The target was an EndoU domain-containing protein from Clostridium, and the sequence used may represent just one of its domains. Its binding site consisted mostly of loops, bordered by a helix with exposed acidic side chains.

Target sequence: MDGIRCPESKNSSFPDGEGSKTSYVKSIDDLKNTENFKDSALKHILEGEINKRGKAVGFHYEGFPTTKGSVIEGTKSTPDNLGLYTGKVEVSGVPKISNGGQSTFFPENWTAQDVVDAINEAFTNKEFVQGTRNTYRGKTVSGLKIEMYIDDVTNKIISAFPKQ

The binder was a nanobody (VHH), which started as: EVQLVESGGGLVKPGGSLRLSCAASGFTFDIYALAWFRQAPGKEREFVSKISVFGNTYYADSVKGRFTISRDNAKNSLYLQMNSLRAEDTAVYYCARLGFRRSGADDIWGQGTLVTVSS

Residues are numbered sequentially along each chain, not by an antibody scheme. Nothing was measured at the bench, and all structures and effects on binding were model predictions. A script chose the edits and applied them to the incumbent, the best design up to that step.

In the starting model, the binder's CDR2 met the helix: Phe54 lay across it, while Ser52 and Asn56 hydrogen-bonded to target Asp114. CDR3 reached the loops around target Leu82, Glu108 and Asn109, and framework Phe37 and Phe47 rested against target Phe14.

Step 1 changed Ile31 to Leu in CDR1 and Phe54 to Arg in CDR2, for a large predicted loss. Ile31 had leaned on target Leu82, and Phe54 had covered target Trp110, Asp114, Asp117 and Ala118. The variant could not be placed reliably on the target, so its contacts were unknown and neither edit could be singled out.

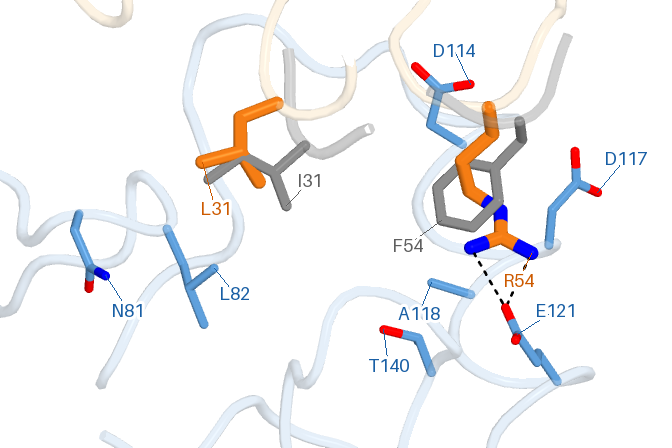
Phe54 to Arg and Ile31 to Leu, with old side chains in gray, new ones in orange, and target residues including Leu82, Asp114 and Asp117 in blue. Only one of the repeated predictions is pictured each time, with dashes for its possible hydrogen bonds; the discussion ignores those that don't recur across predictions.

Step 2 took Lys50 to Phe in CDR2 and Gly104 to Asn in CDR3, and the result was a predicted gain. Lys50 had hydrogen-bonded to the backbone of target Asn109, whereas Phe50 settled against target Phe14 and Tyr24. Asn104 sat against target Asn11, which glycine had only grazed. As the binder moved, its Phe100 gained a backbone-to-backbone hydrogen bond with target Asn109. A ring plausibly suited the aromatic patch better than a charged amine, though the edits were not separated. Both were carried forward.

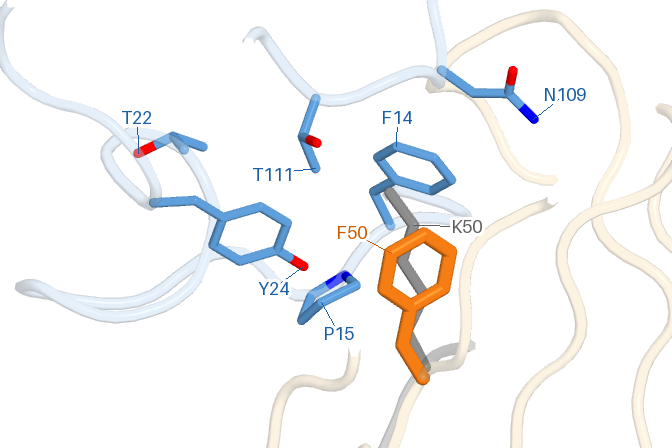
Lys50 to Phe, with target Phe14, Tyr24, Asn109 and Thr111.

In step 3, Phe54 to Arg and, in CDR3, Arg102 to Pro left predicted binding about level. Arg54 kept contact with target Trp110, Asp114 and Ala118 and added a salt bridge to Glu121. Proline gave up Arg102's hydrogen bonds to target Ser13 and Glu108. The new ion pair may have offset the weaker CDR3 contact. The incumbent stayed.

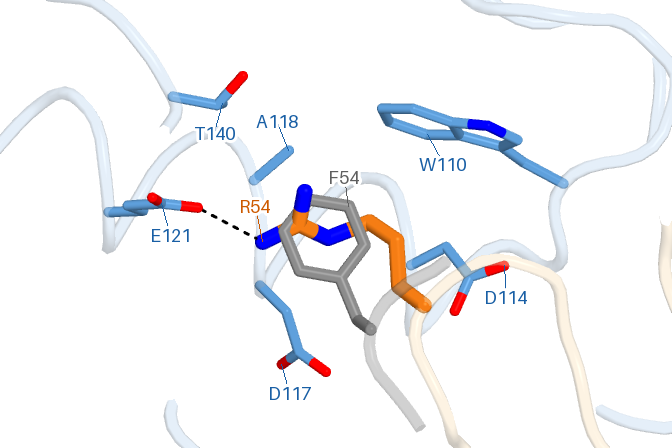
Phe54 to Arg, beside target Trp110, Asp114, Ala118 and Glu121.

Step 4 paired Phe54 to Asn with Arg102 to Pro, and a large predicted loss followed. Pro102 rested on target Glu108 without hydrogen bonding, and Asn54 reached only target Asp114. This variant differed from the previous one only at position 54, so arginine was clearly preferred to asparagine there, probably because it was long enough to span the helix face.

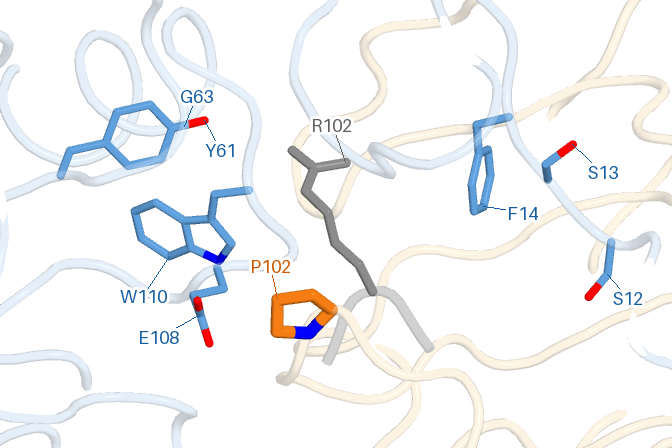
Arg102 to Pro, near target Ser13, Glu108 and Trp110.

Step 5 edited CDR3, Phe100 to Gln and Ser103 to Arg, and gave a predicted loss. Phe100 had nestled among target Pro79, Asn81, Leu82 and Gly83. Glutamine only skimmed that area and lost the backbone bond to target Asn109. Arg103 found no lasting partner, whereas the serine backbone had bonded to target Ser13. A flexible polar chain was probably a poor substitute for the ring.

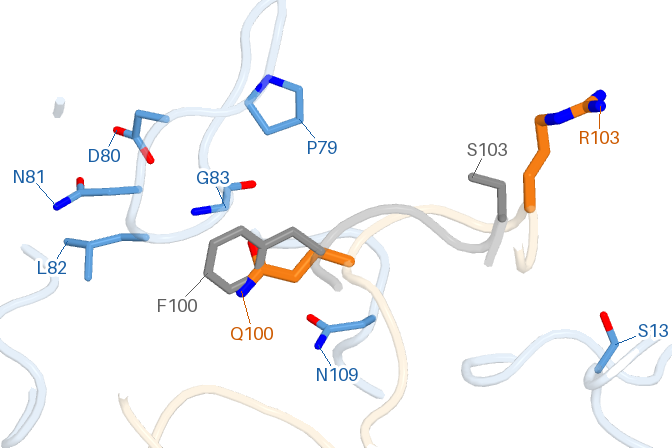
Phe100 to Gln and Ser103 to Arg, with target Ser13, Pro79, Leu82 and Asn109.

Ile31 to Glu and Arg102 to His, in step 6, produced a predicted loss. Glu31 traded contact with target Leu82 and Ser142 for a backbone hydrogen bond to Asn109. His102 still bonded to target Glu108 and also met Lys76 and Tyr85, but the bonds to Ser13 disappeared. In the altered pose, binder Phe100 left target Asn81 and Leu82, so the new polar contacts may not have repaid the lost nonpolar burial.

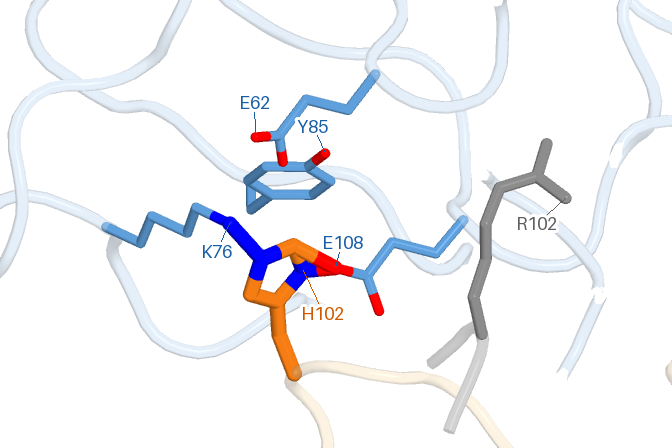
Arg102 to His, with the old binder laid onto the new pose beside target Lys76, Tyr85 and Glu108.

Step 7 changed Arg102 to Lys and Asn104 to Gly, at a predicted loss. Lysine kept the positive charge but merely brushed target Glu108, making none of arginine's hydrogen bonds, and Gly104 no longer met target Asn11. This suggested that charge alone could not replace the guanidinium group, although the edit at 104 may also have contributed.

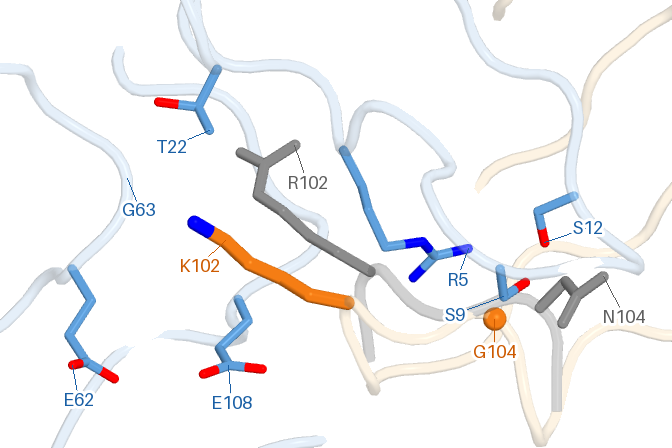
Arg102 to Lys and Asn104 to Gly, with target Arg5, Ser12 and Glu108.

Step 8 combined Tyr58 to Asp in CDR2 with Leu98 to Trp in CDR3, and the prediction was essentially unchanged. Aspartate lost the tyrosine's close fit against target Tyr24 and Thr111, along with its hydrogen bond to the latter. Trp98 reached target Pro7 and Lys21, where leucine had met Phe14. The larger ring may have compensated for the smaller residue at 58. Neither edit was kept.

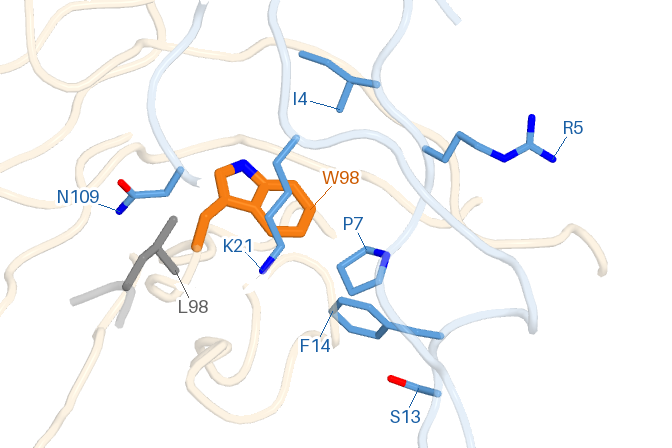
Leu98 to Trp, among target Pro7, Phe14 and Lys21.

In step 9, Arg102 to Pro with Asn104 to Gly brought a predicted loss. Proline made only glancing contact with target Glu108, and glycine had no consistent partner in place of target Asn11. As in step 7, binder Phe100 lost its backbone bond to target Asn109, hinting that this stretch of CDR3 helped hold its neighbors in position.

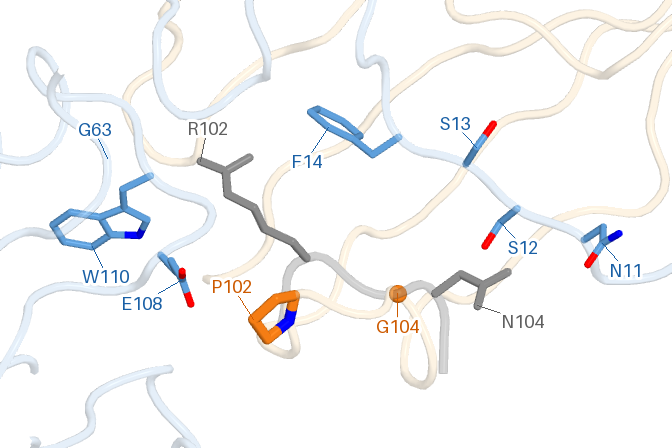
Arg102 to Pro and Asn104 to Gly, near target Asn11, Ser13 and Glu108.

Step 10 took Phe54 to Tyr and Ser103 to Asn, yielding a predicted gain. Tyrosine preserved the ring's contacts with target Trp110, Asp114, Asp117 and Ala118 and added a hydrogen bond to Glu121. The backbone bond from binder position 103 switched from target Ser13 to Arg5, and binder Val53 came against target Trp110 and Asp114. A ring tipped with a hydroxyl seemed well matched to a nonpolar patch with an acidic rim, though its share of the gain was not isolated. Both edits entered the incumbent.

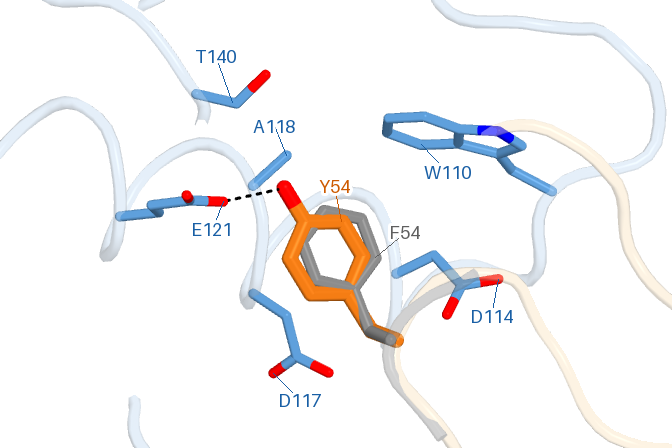
Phe54 to Tyr, with target Trp110, Asp114, Asp117, Ala118 and Glu121.

Tyr58 to Lys and Asn103 to Gln made step 11 a predicted loss. Tyr58 had lain against target Tyr24, which lysine touched only lightly, and binder Phe50 also came away from that residue. Gln103 did not retain the backbone bond to target Arg5. Uncovering the target's tyrosine was one plausible cause.

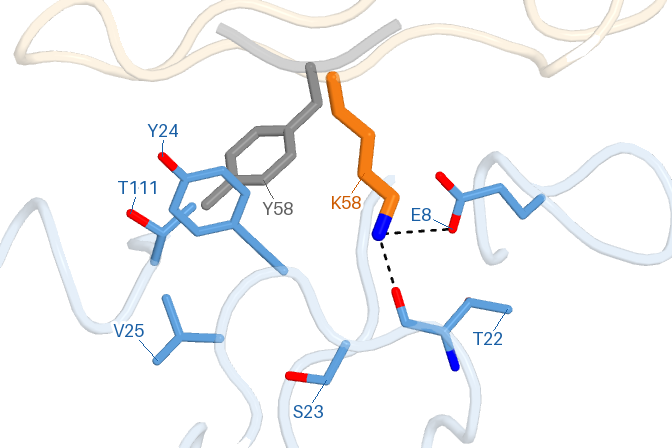
Tyr58 to Lys, beside target Thr22, Tyr24 and Thr111.

Step 12 changed Tyr54 to Asn and Arg102 to Trp, and the predicted loss was large. In the incumbent, Tyr54 had spanned the helix, while Arg102 had hydrogen-bonded to target Tyr61 and the backbones of Glu108 and Trp110. No dependable arrangement of the complex emerged for the variant, perhaps because anchors in CDR2 and CDR3 were removed together.

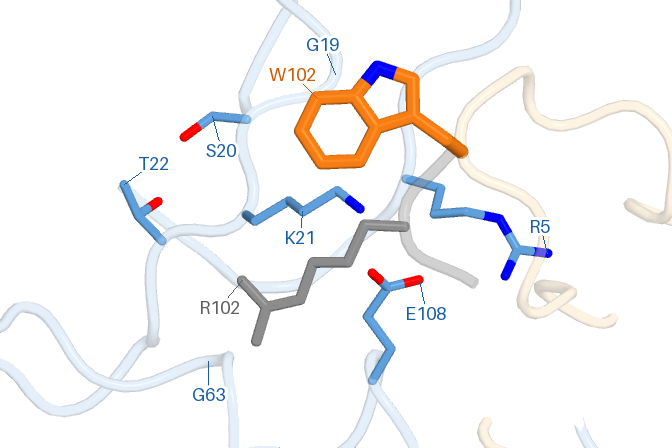
Arg102 to Trp, with the variant laid onto the earlier design's pose near target Arg5, Lys21 and Glu108.

Step 13 introduced Ala33 to Pro in CDR1 and Asp107 to Leu in CDR3, for a predicted gain. Proline fitted against target Asn109, which alanine had scarcely reached. Leu107 made no persistent contact, giving up the aspartate's salt bridge to target Arg5. After the binder adjusted, its Tyr54 gained a backbone hydrogen bond to target Asp114 and its Phe100 met target Pro79. Proline may have filled a gap and stiffened CDR1, while the contacts showed no direct benefit from leucine. Both edits were retained.

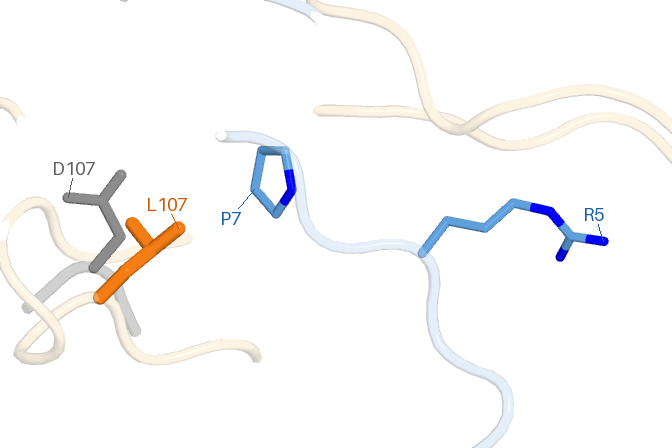
Asp107 to Leu, with target Arg5 and Pro7.

In step 14, Ile31 to Thr and, in CDR2, Tyr59 to Phe led to a predicted loss. Ile31 had lightly touched target Asn81, Leu82, Asn109 and Ser142, while threonine grazed only Asn109. Neither residue at binder position 59 engaged the target steadily. Such faint contacts did not explain the outcome.

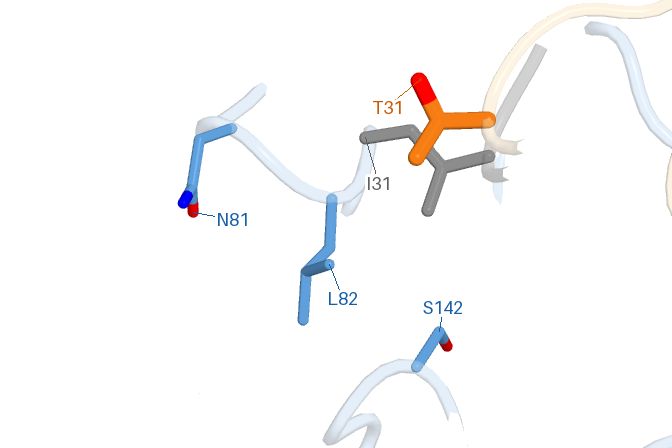
Ile31 to Thr, near target Asn81, Leu82 and Ser142.

Step 15 joined Tyr58 to Leu with Gly99 to Lys in CDR3, and ended in a large predicted loss. Leu58 kept target Tyr24 and picked up Phe14, but lost Ser23 and Thr111. Lys99 preserved the backbone bond to target Asn109, yet neighboring Phe100 lost its own bond to that residue and withdrew from target Pro79 and Asn81. Adding a side chain at 99 may have distorted the loop, though the loss of the ring at 58 could also have mattered.

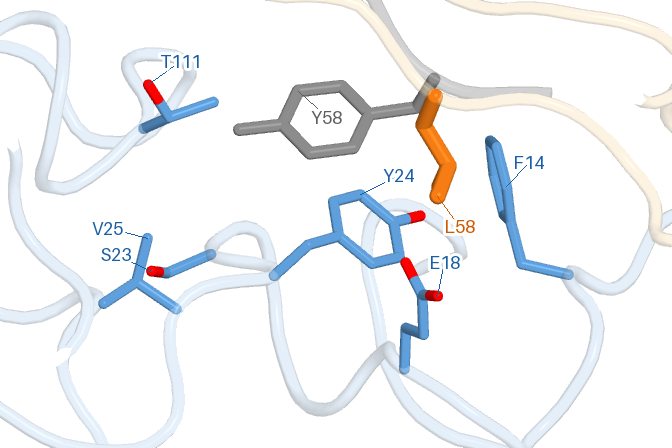
Tyr58 to Leu, among target Phe14, Ser23, Tyr24 and Thr111.

Ser52 to Ile in CDR2 and Arg102 to Asn, in step 16, also gave a large predicted loss. Ser52 had hydrogen-bonded to target Asp114, and Arg102 to target Glu108. The variant's placement was too uncertain to read contacts from. Isoleucine cannot replace a hydroxyl's bond and may have crowded the aspartate, while asparagine lacks arginine's reach.

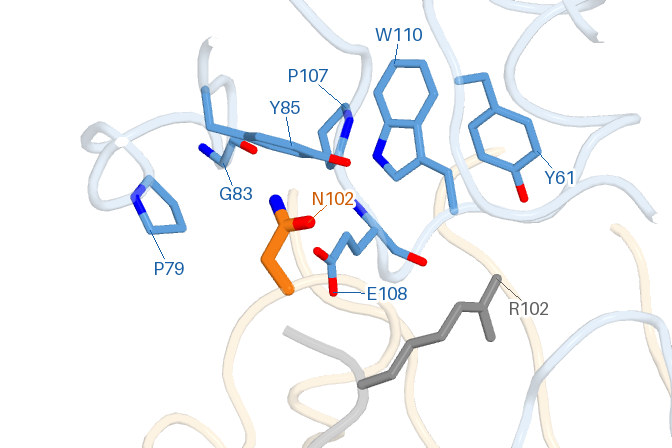
Arg102 to Asn, with the variant laid onto the earlier design's pose beside target Tyr61, Glu108 and Trp110.

Step 17 took Phe50 to Lys and, in CDR3, Arg101 to Gly, and the model predicted a large loss. Lys50 exchanged contact with target Thr111 for Tyr24 and recovered its original bond to the Asn109 backbone. Glycine abandoned Arg101's bond to the backbone of target Ser77 and its contact with Pro79. Binder Tyr54 also slipped off target Trp110, suggesting that the disturbance spread beyond the edited positions.

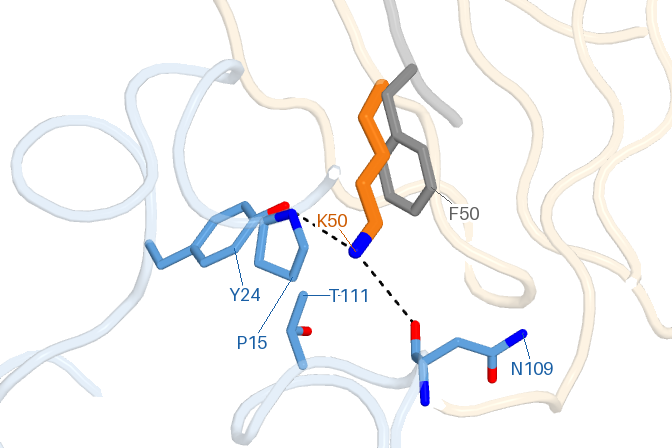
Phe50 to Lys, with target Tyr24, Asn109 and Thr111.

Step 18 changed Pro33 to Leu and, in CDR2, Val53 to Asn, with a predicted loss. Leucine still lay against target Asn109. Val53 had fitted against target Trp110 and Asp114, but asparagine only skimmed Trp110, and binder Tyr54 lost its backbone bond to target Asp114. A polar amide probably suited the tryptophan's surface less well, although losing proline's rigidity may have played a part.

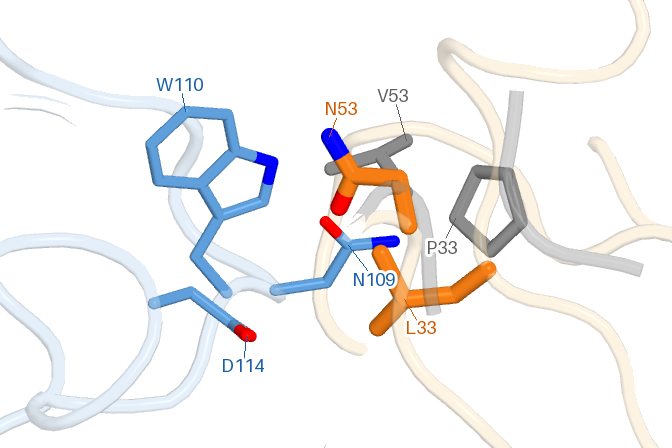
Pro33 to Leu and Val53 to Asn, beside target Asn109, Trp110 and Asp114.

The incumbent from step 13 was the best design overall, with a confidently modelled interface and a large predicted gain over the start. It carried Ala33 to Pro, Lys50 to Phe, Phe54 to Tyr, Ser103 to Asn, Gly104 to Asn and Asp107 to Leu.

Final sequence: EVQLVESGGGLVKPGGSLRLSCAASGFTFDIYPLAWFRQAPGKEREFVSFISVYGNTYYADSVKGRFTISRDNAKNSLYLQMNSLRAEDTAVYYCARLGFRRNNADLIWGQGTLVTVSS

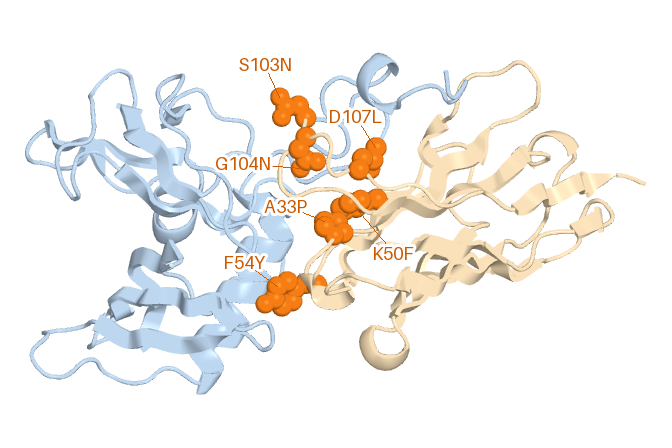
The whole final complex, with the target in pale blue, the binder in pale orange and side chains that differ from the start as orange spheres.

Because edits came in pairs, preferences at single positions were mostly inferred. Against the target helix, the predictions favored a large side chain at binder position 54, best represented by tyrosine, which covered target Trp110 and Ala118 while bonding to Glu121. Around it, the favored design kept nonpolar Val53 and the small hydrogen-bond donors Ser52 and Asn56, which faced the target's aspartates. It also placed aromatic rings at 50 and 58, in the region of target Tyr24 and Thr111, and a compact proline at 33 against target Asn109.

Against the target loops, the predictions favored leaving binder residues 99 to 102 intact: glycine and phenylalanine for backbone bonds to target Asn109, the phenylalanine ring for the loop from target Pro79 to Gly83, and arginines to reach the backbones of target Ser77 and Glu108. They argued against asparagine at binder positions 53 or 54, bulk at 52 or 99, lysine at 50 or 58, and glutamine at 100. No variant that replaced the binder's Ile31, Tyr58 or Arg102 achieved a predicted gain.